# Side-chain replacements in a minibinder against a PaaI family thioesterase

The target was a PaaI family thioesterase from Alphaproteobacteria: MGEVNLPAERLAAFLARTPYVAFLGMKAELAGDEMTAVLPFSPHLIGNTLLPALHGGVLGAFMEMTALAQLAVLTGQPRPAKTIDVTIDYLRPGRAMATYARAEVKKAGRRISSVHVEAWQEARAKPVAAIRGHFLMQGEG

The starting minibinder had 86 residues: SRVEFYMEARGFYFDPDDEYYDPNTPLGRVSRELYDDARRRIRETVEELGGNLPDEEYAFIVAHVYFYVMQRYRERLREALREEEQ

Folding the sequences together gives this model.
Amino acid sequence: MGEVNLPAERLAAFLARTPYVAFLGMKAELAGDEMTAVLPFSPHLIGNTLLPALHGGVLGAFMEMTALAQLAVLTGQPRPAKTIDVTIDYLRPGRAMATYARAEVKKAGRRISSVHVEAWQEARAKPVAAIRGHFLMQGEG
Amino acid sequence: SRVEFYMEARGFYFDPDDEYYDPNTPLGRVSRELYDDARRRIRETVEELGGNLPDEEYAFIVAHVYFYVMQRYRERLREALREEEQ
């Protein structure tokens, strides 16, 4: 486990070492340097049983983990980045189905990175939620 | 505690080696306050629901309250970042 050099190996290591990924059931796929995160549906992710709709906290956590995974893939740093702040927009109710997300690194600074994530279910052009955040990069270890 | 366990599981934990919690910086001071506020609110929420919840409910309550509290601290966090840039 000492050397994690390839983007796919960095992604796998992040997913394996982040316990909350397991609680969500989150997965991710990498095509070249482009990562797509997947949140498979499970009934216990529902927060509003009347709609039904996913927990807002679930969507937020999914998008935050997507941002952290993208930074891990991009930088290969041994310690995960630390979330400083995020702004979450809930655009549409998350329905009882799989959710997908992609991160866009707006700025990859030495100390602070800026990442945007959109999450969608049926169409990427119609996201159900989005996050904008700043992340503290954990320097070379 | 179960609350602290699930906070730590998503990387939301106090670590004195993180710059994020350095009390000598504006960011660290706001981040510490945010952490304490979130922890308190999560504990109160769990208690209001009677405690003894399934593991997944702890995990989702932690996530939901964390983002709620972070939104309340957003302006202070951004101001702290600006102060550290000069």
């Amino acid at each position: 486990m000492g050397e994690v050099n390839l983007p796919a190996e960095r992604l796998a290591a992040f997913l394996a070492r982040t316990p909350y990924v397991a609680f969500l059931g989150m997965k991710a796929e990498l095509a070249g340097d482009e990562m797509t995160a997947v949140l498979p549906f499970s009934p216990h992710l529902i927060g509003n049983t009347l709609l039904p709709a996913l927990h807002g906290g679930v969507l937020g956590a999914f998008m935050e983990m997507t941002a952290l995974a993208q930074l891990a893939v991009l930088t290969g740093q041994p310690r995960p980045a630390k979330t400083i702040d995020v702004t979450i927009d809930y655009l549409r109710p998350g329905r009882a189905m799989a959710t997908y997300a992609r991160a866009e690194v707006k700025k990859a600074g030495r100390r602070i990175s800026s990442v945007h994530v959109e999450a969608w279910q049926e169409a990427r052009a119609k996201p159900v939620a989005a996050i904008r955040g700043h992340f503290l990069m954990q320097g070379e270890g | 505690s179960r609350v602290e366990f699930y906070m730590e599981a998503r990387g939301f934990y106090f670590d004195p080696d993180d710059e994020y919690y350095d009390p000598n910086t504006p960011l660290g001071r706001v981040s510490r306050e945010l952490y304490d506020d979130a922890r308190r609110r999560i504990r109160e929420t769990v208690e209001e629901l009677g405690g003894n919840l399934p593991d997944e409910e702890y995990a989702f309550i932690v996530a939901h309250v964390y983002f709620y509290v972070m939104q309340r601290y957003r302006e202070r966090l951004r101001e702290a970042l600006r102060e550290e840039e000069q």

The site combined a helical surface, including target Y20, F23, G57, A61 and E64, with a strand running from K82 to I88. The binder's third helix crossed both, its first helix met the helical surface, and a loop reached target K82 and R111. All structures and effects on binding were computed rather than measured, and are best read as plausible estimates. Each design was compared with the parent sequence, the best obtained up to that point.

## F67→W

F67→W, in the binder's third helix, decreased predicted affinity and was discarded. The phenylalanine had rested against target G60, A61, E64, V86 and I88, whereas the tryptophan design could not be placed reliably. The larger ring may not have fitted between the target's helix and strand.

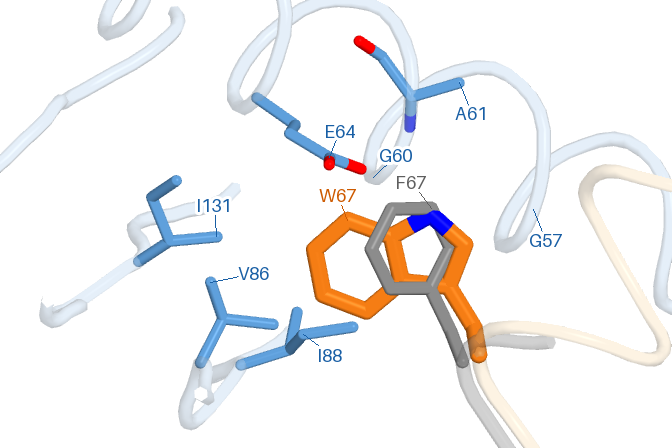
F67→W, with the old side chain in gray, the new in orange and target residues, including G60, A61 and V86, in blue. Throughout, dashed lines are the polar contacts of just the one model drawn; only those that persist from model to model count as bonds in the text.

## Y20→F + F60→M

Predicted affinity fell sharply with Y20→F + F60→M, and the parent sequence stood. In the binder's loop, Y20 had hydrogen-bonded to the backbone of target I84, while third-helix F60 had met target H44, L45 and V58. A hydroxyl and an aromatic ring were removed together, and no dependable binding geometry emerged to explain the loss.

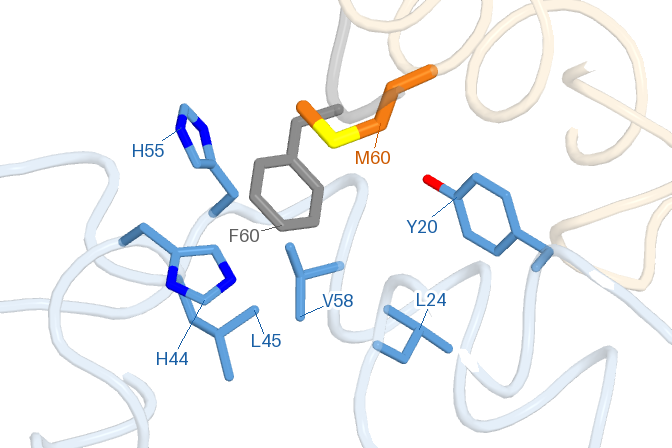
F60→M, superimposed on the earlier pose, near target H44, L45 and V58.

## H64→L

H64→L greatly increased predicted affinity and was carried forward. This third-helix histidine had only grazed target G57; leucine lay against target H55, G56 and G57. Glycines leave the backbone accessible, and a nonpolar side chain probably covered it more favorably. The gain came despite the loss of binder A9's contact with target P19 and binder G11's hydrogen bond to target K82.

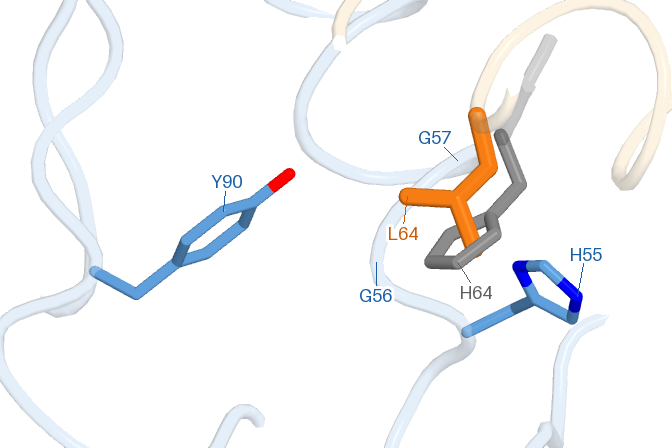
H64→L beside target H55, G56 and G57.

## Y20→F + F60→Y

Y20→F + F60→Y left predicted affinity essentially unchanged and was not retained. Binder position 20 lost its hydrogen bond, which in this parent sequence went to the backbone of target T83. Binder Y60 kept the phenylalanine's contacts, reached target Y20 and F23, and hydrogen-bonded to target H44. Gain and loss may have cancelled.

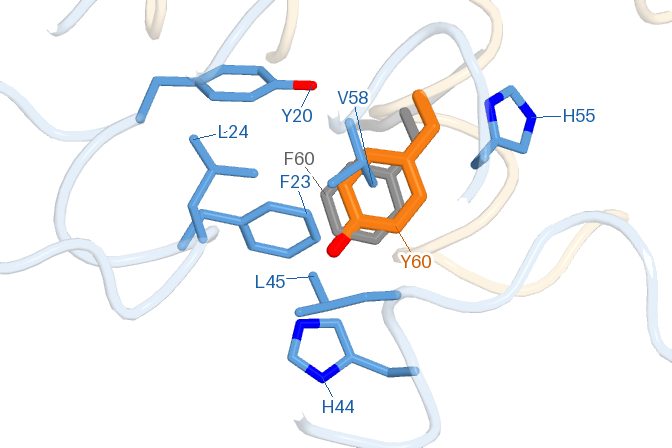
F60→Y among target Y20, F23, H44 and H55.

## F5→W + L27→Y

The pair F5→W + L27→Y was expected to reduce affinity severely and was dropped. First-helix F5 had touched target F23, and second-helix L27 had lain just within reach of target I84 and R111. Both replacements added bulk, but the modelled complex was too uncertain to establish crowding at either position.

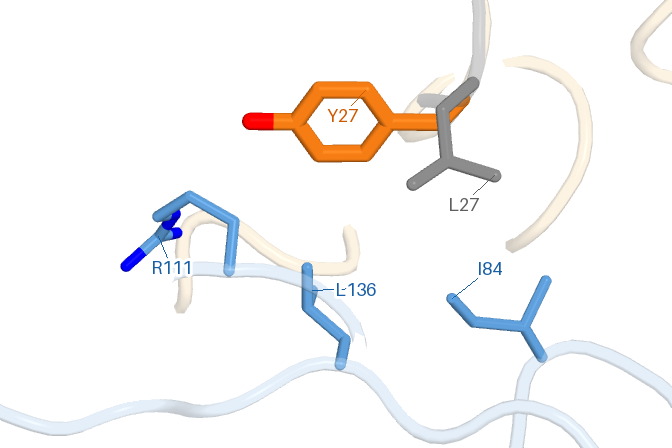
L27→Y near target I84, R111 and L136.

## M70→R

With M70→R, predicted affinity decreased, so methionine stayed. It had contacted target D85 and V86 from the third helix; arginine instead hydrogen-bonded to the backbone of target T83 and I84. Contacts shifted elsewhere, with binder Y6 and A9 leaving target F23, and the new bonds perhaps failed to repay that rearrangement.

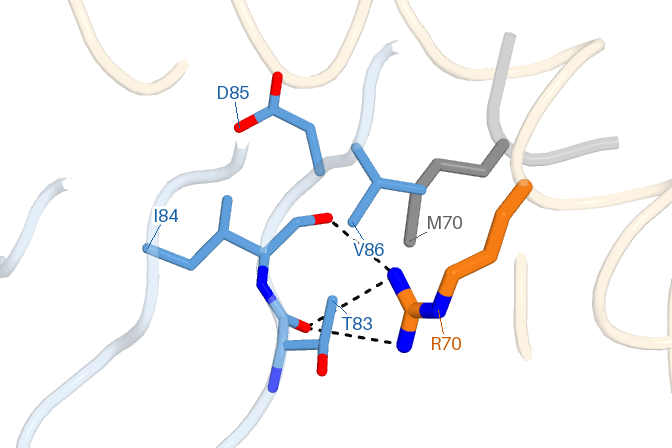
M70→R along target T83, I84, D85 and V86.

## G11→E + Y13→V

G11→E + Y13→V made no appreciable difference to predicted affinity, and neither was kept. Both binder loop positions had skimmed target K82. V13 remained marginal, and E11 bonded to that lysine through its backbone, an interaction that requires no glutamate side chain.

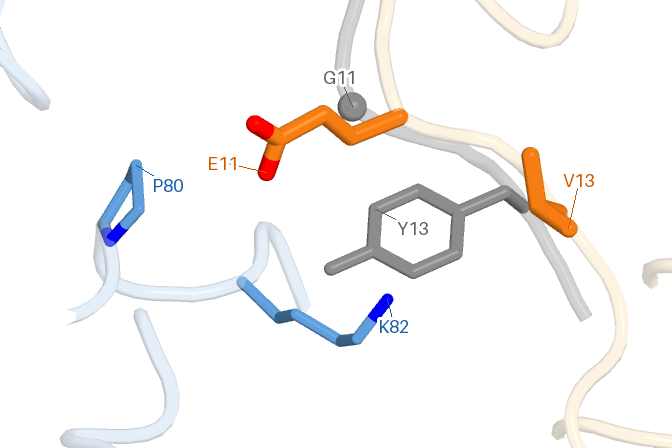
G11→E + Y13→V beside target P80 and K82.

## Y20→F + F67→L

A large decrease in predicted affinity followed Y20→F + F67→L, which was rejected. The binder lost the hydroxyl bonded to target T83 and the ring lying across target G60, A61 and V86. Leucine may have underfilled that space, although no reliable complex was obtained and the two effects were not separated.

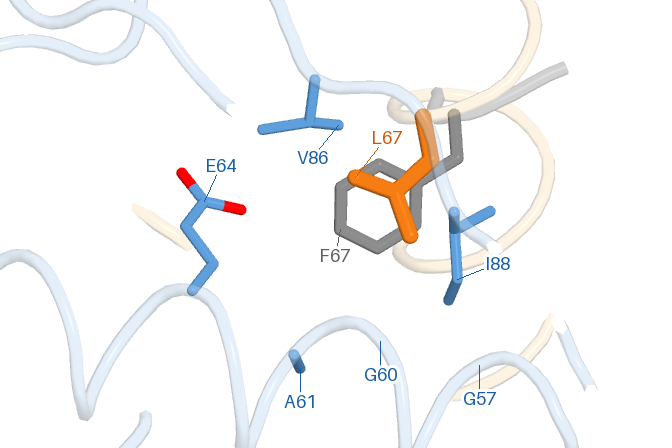
F67→L facing target G60, A61, V86 and I88.

## R10→Y

R10→Y was expected to enhance affinity greatly and entered the parent sequence. The first-helix arginine had touched target Y20 and formed a salt bridge with target E64. Tyrosine kept both partners, hydrogen-bonding to the glutamate, and added target A61 and M65; binder Y66 also engaged target E64. The ring apparently suited this largely nonpolar patch while its hydroxyl satisfied the carboxylate.

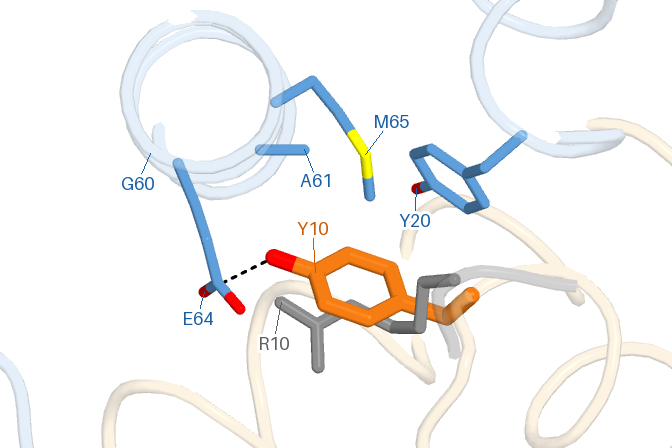
R10→Y among target Y20, A61, E64 and M65.

## E19→D + Y20→F

Combining E19→D + Y20→F lowered predicted affinity steeply, and both were set aside. Binder E19 had formed a salt bridge with target R111 and touched target L136, but the shorter aspartate held no lasting contact. Binder F20 could not maintain the tyrosine's hydrogen bond to the backbone of target I84, so the loop lost neighboring polar links.

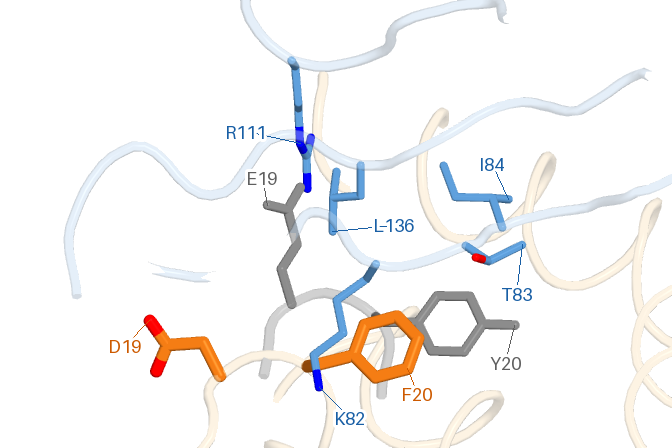
E19→D + Y20→F near target K82, I84, R111 and L136.

## Y20→F

Alone, Y20→F decreased predicted affinity and was not adopted. The ring stayed against target K82, T83 and I84 and added L136, but the hydrogen bond disappeared, suggesting a useful role for the hydroxyl. The decrease was smaller than in the preceding design, implying that E19→D had carried its own cost.

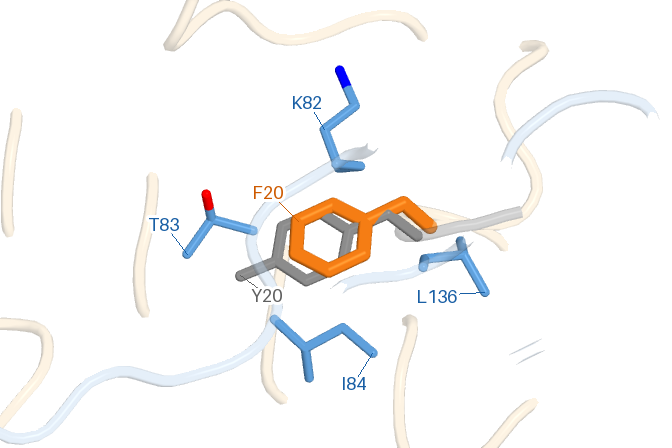
Y20→F against target K82, T83, I84 and L136.

## E19→Y

E19→Y was expected to reduce affinity, leaving the parent sequence in place. Tyrosine preserved the loop's contact with target L136 but not the salt bridge to target R111. Together with the aspartate result, this suggested that both charge and reach mattered.

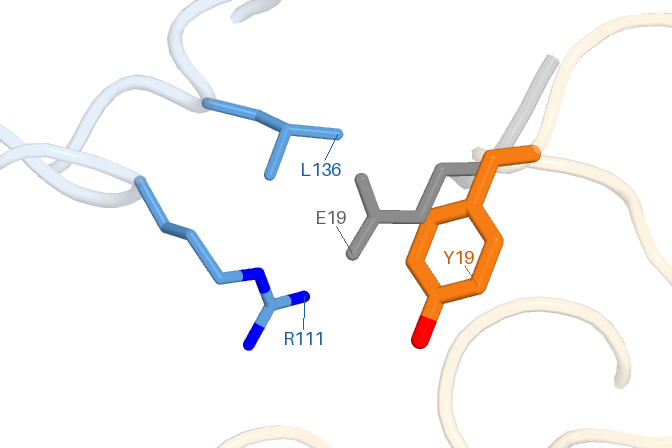
E19→Y beside target R111 and L136.

## Y10→V + D18→Y

Predicted affinity dropped markedly with Y10→V + D18→Y, and the pair was discarded. Valine retained only target Y20, giving up A61, E64 and M65. In the binder's loop, Y18 kept the aspartate's hydrogen bond to target Q138 and added contact with target K82. The lost contacts made position 10 the likelier cause, though it was not isolated.

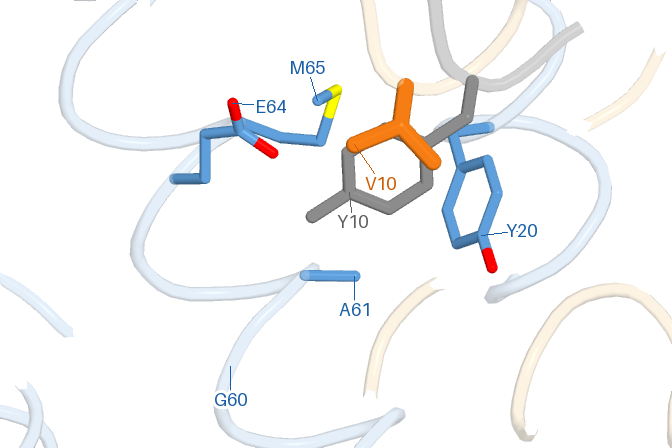
Y10→V near target Y20, A61, E64 and M65.

## E84→D

After E84→D, predicted affinity was about the same, and glutamate was retained. Near the end of the binder's third helix, either acid formed a salt bridge with target R111, so length seemed unimportant here.

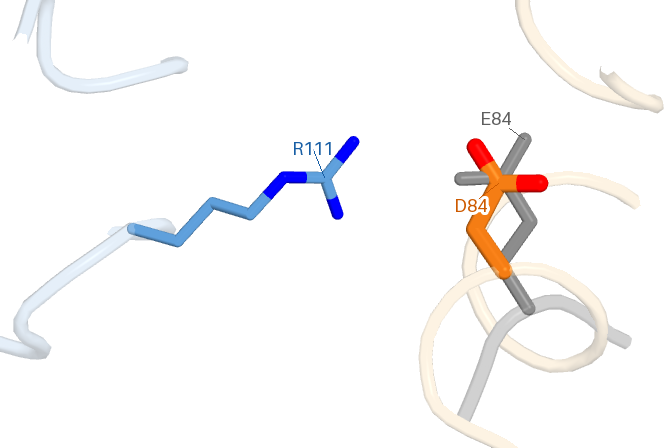
E84→D opposite target R111.

## E84→L

E84→L had little effect on predicted affinity and was not carried forward. Leucine exchanged the salt bridge with target R111 for nonpolar contact with target I112, suggesting that this charge pair was replaceable. Binder Y20 also lost its hydrogen bond to target I84, so that bond alone may not explain the preference for tyrosine.

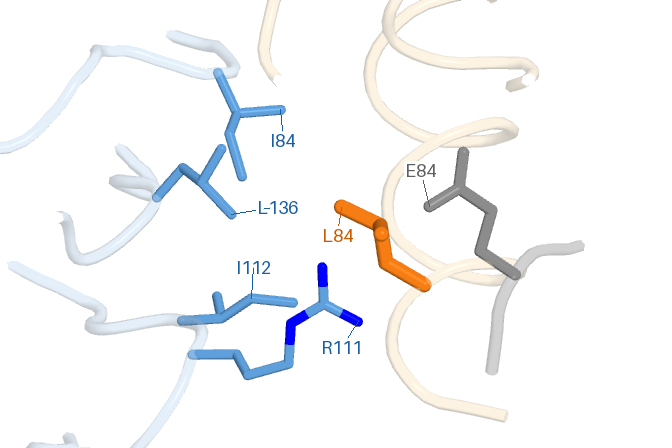
E84→L near target R111 and I112.

## A63→I + M70→R

A63→I + M70→R increased predicted affinity, and both third-helix replacements were kept. Alanine had touched only target G57, whereas isoleucine also reached target Y20, V58 and A61. Arginine again bonded to the backbone of target T83 and I84, this time preserving contact with V86. Because M70→R alone had been unfavorable, better filling by isoleucine plausibly contributed, but the parent sequence had since changed and A63→I was never tested separately.

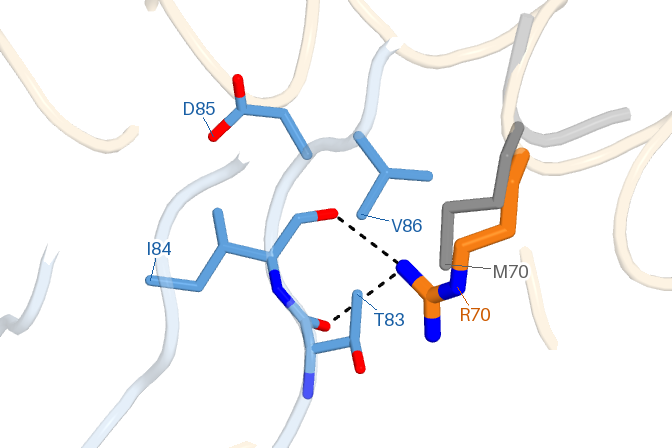
M70→R beside target T83, I84 and V86.

## The final design and the target's preferences

The best design carried R10→Y + A63→I + H64→L + M70→R: SRVEFYMEAYGFYFDPDDEYYDPNTPLGRVSRELYDDARRRIRETVEELGGNLPDEEYAFIVILVYFYVRQRYRERLREALREEEQ

Its predicted affinity was far above that of the start, and its interface was modelled with confidence.

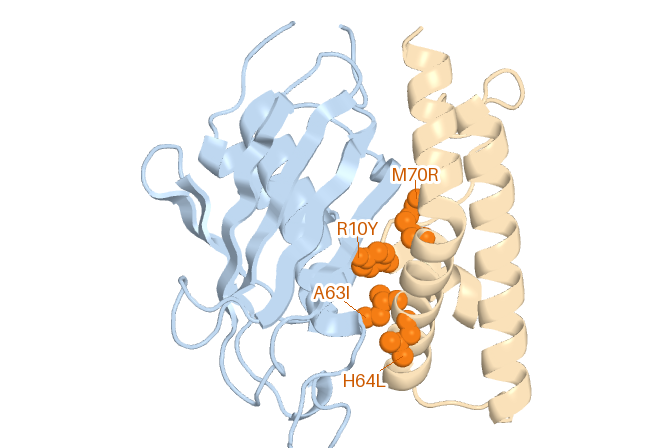
The final complex, with the target pale blue, the binder pale orange and side chains differing from the start as orange spheres.

Against the target's helical surface, the predictions favored nonpolar coverage: at binder position 10, a tyrosine able to bond to target E64, and at 64, leucine, although that residue was not among the final model's clear contacts. They also favored phenylalanine at binder position 67 and were consistent with an aromatic ring at 60. Binder I63 and R70 were supported as a pair, one filling space by the helices and the other bonding to the strand's backbone.

In the binder's loop, the predictions favored glutamate at 19 and tyrosine at 20, while binder positions 11, 13 and 84 tolerated the replacements tried. They argued against tryptophan at 67, shortening or neutralizing E19, and removing the hydroxyl of binder Y20. On the weaker evidence of paired replacements, they also disfavored valine at 10, methionine at 60, leucine at 67 and added bulk at 5 and 27.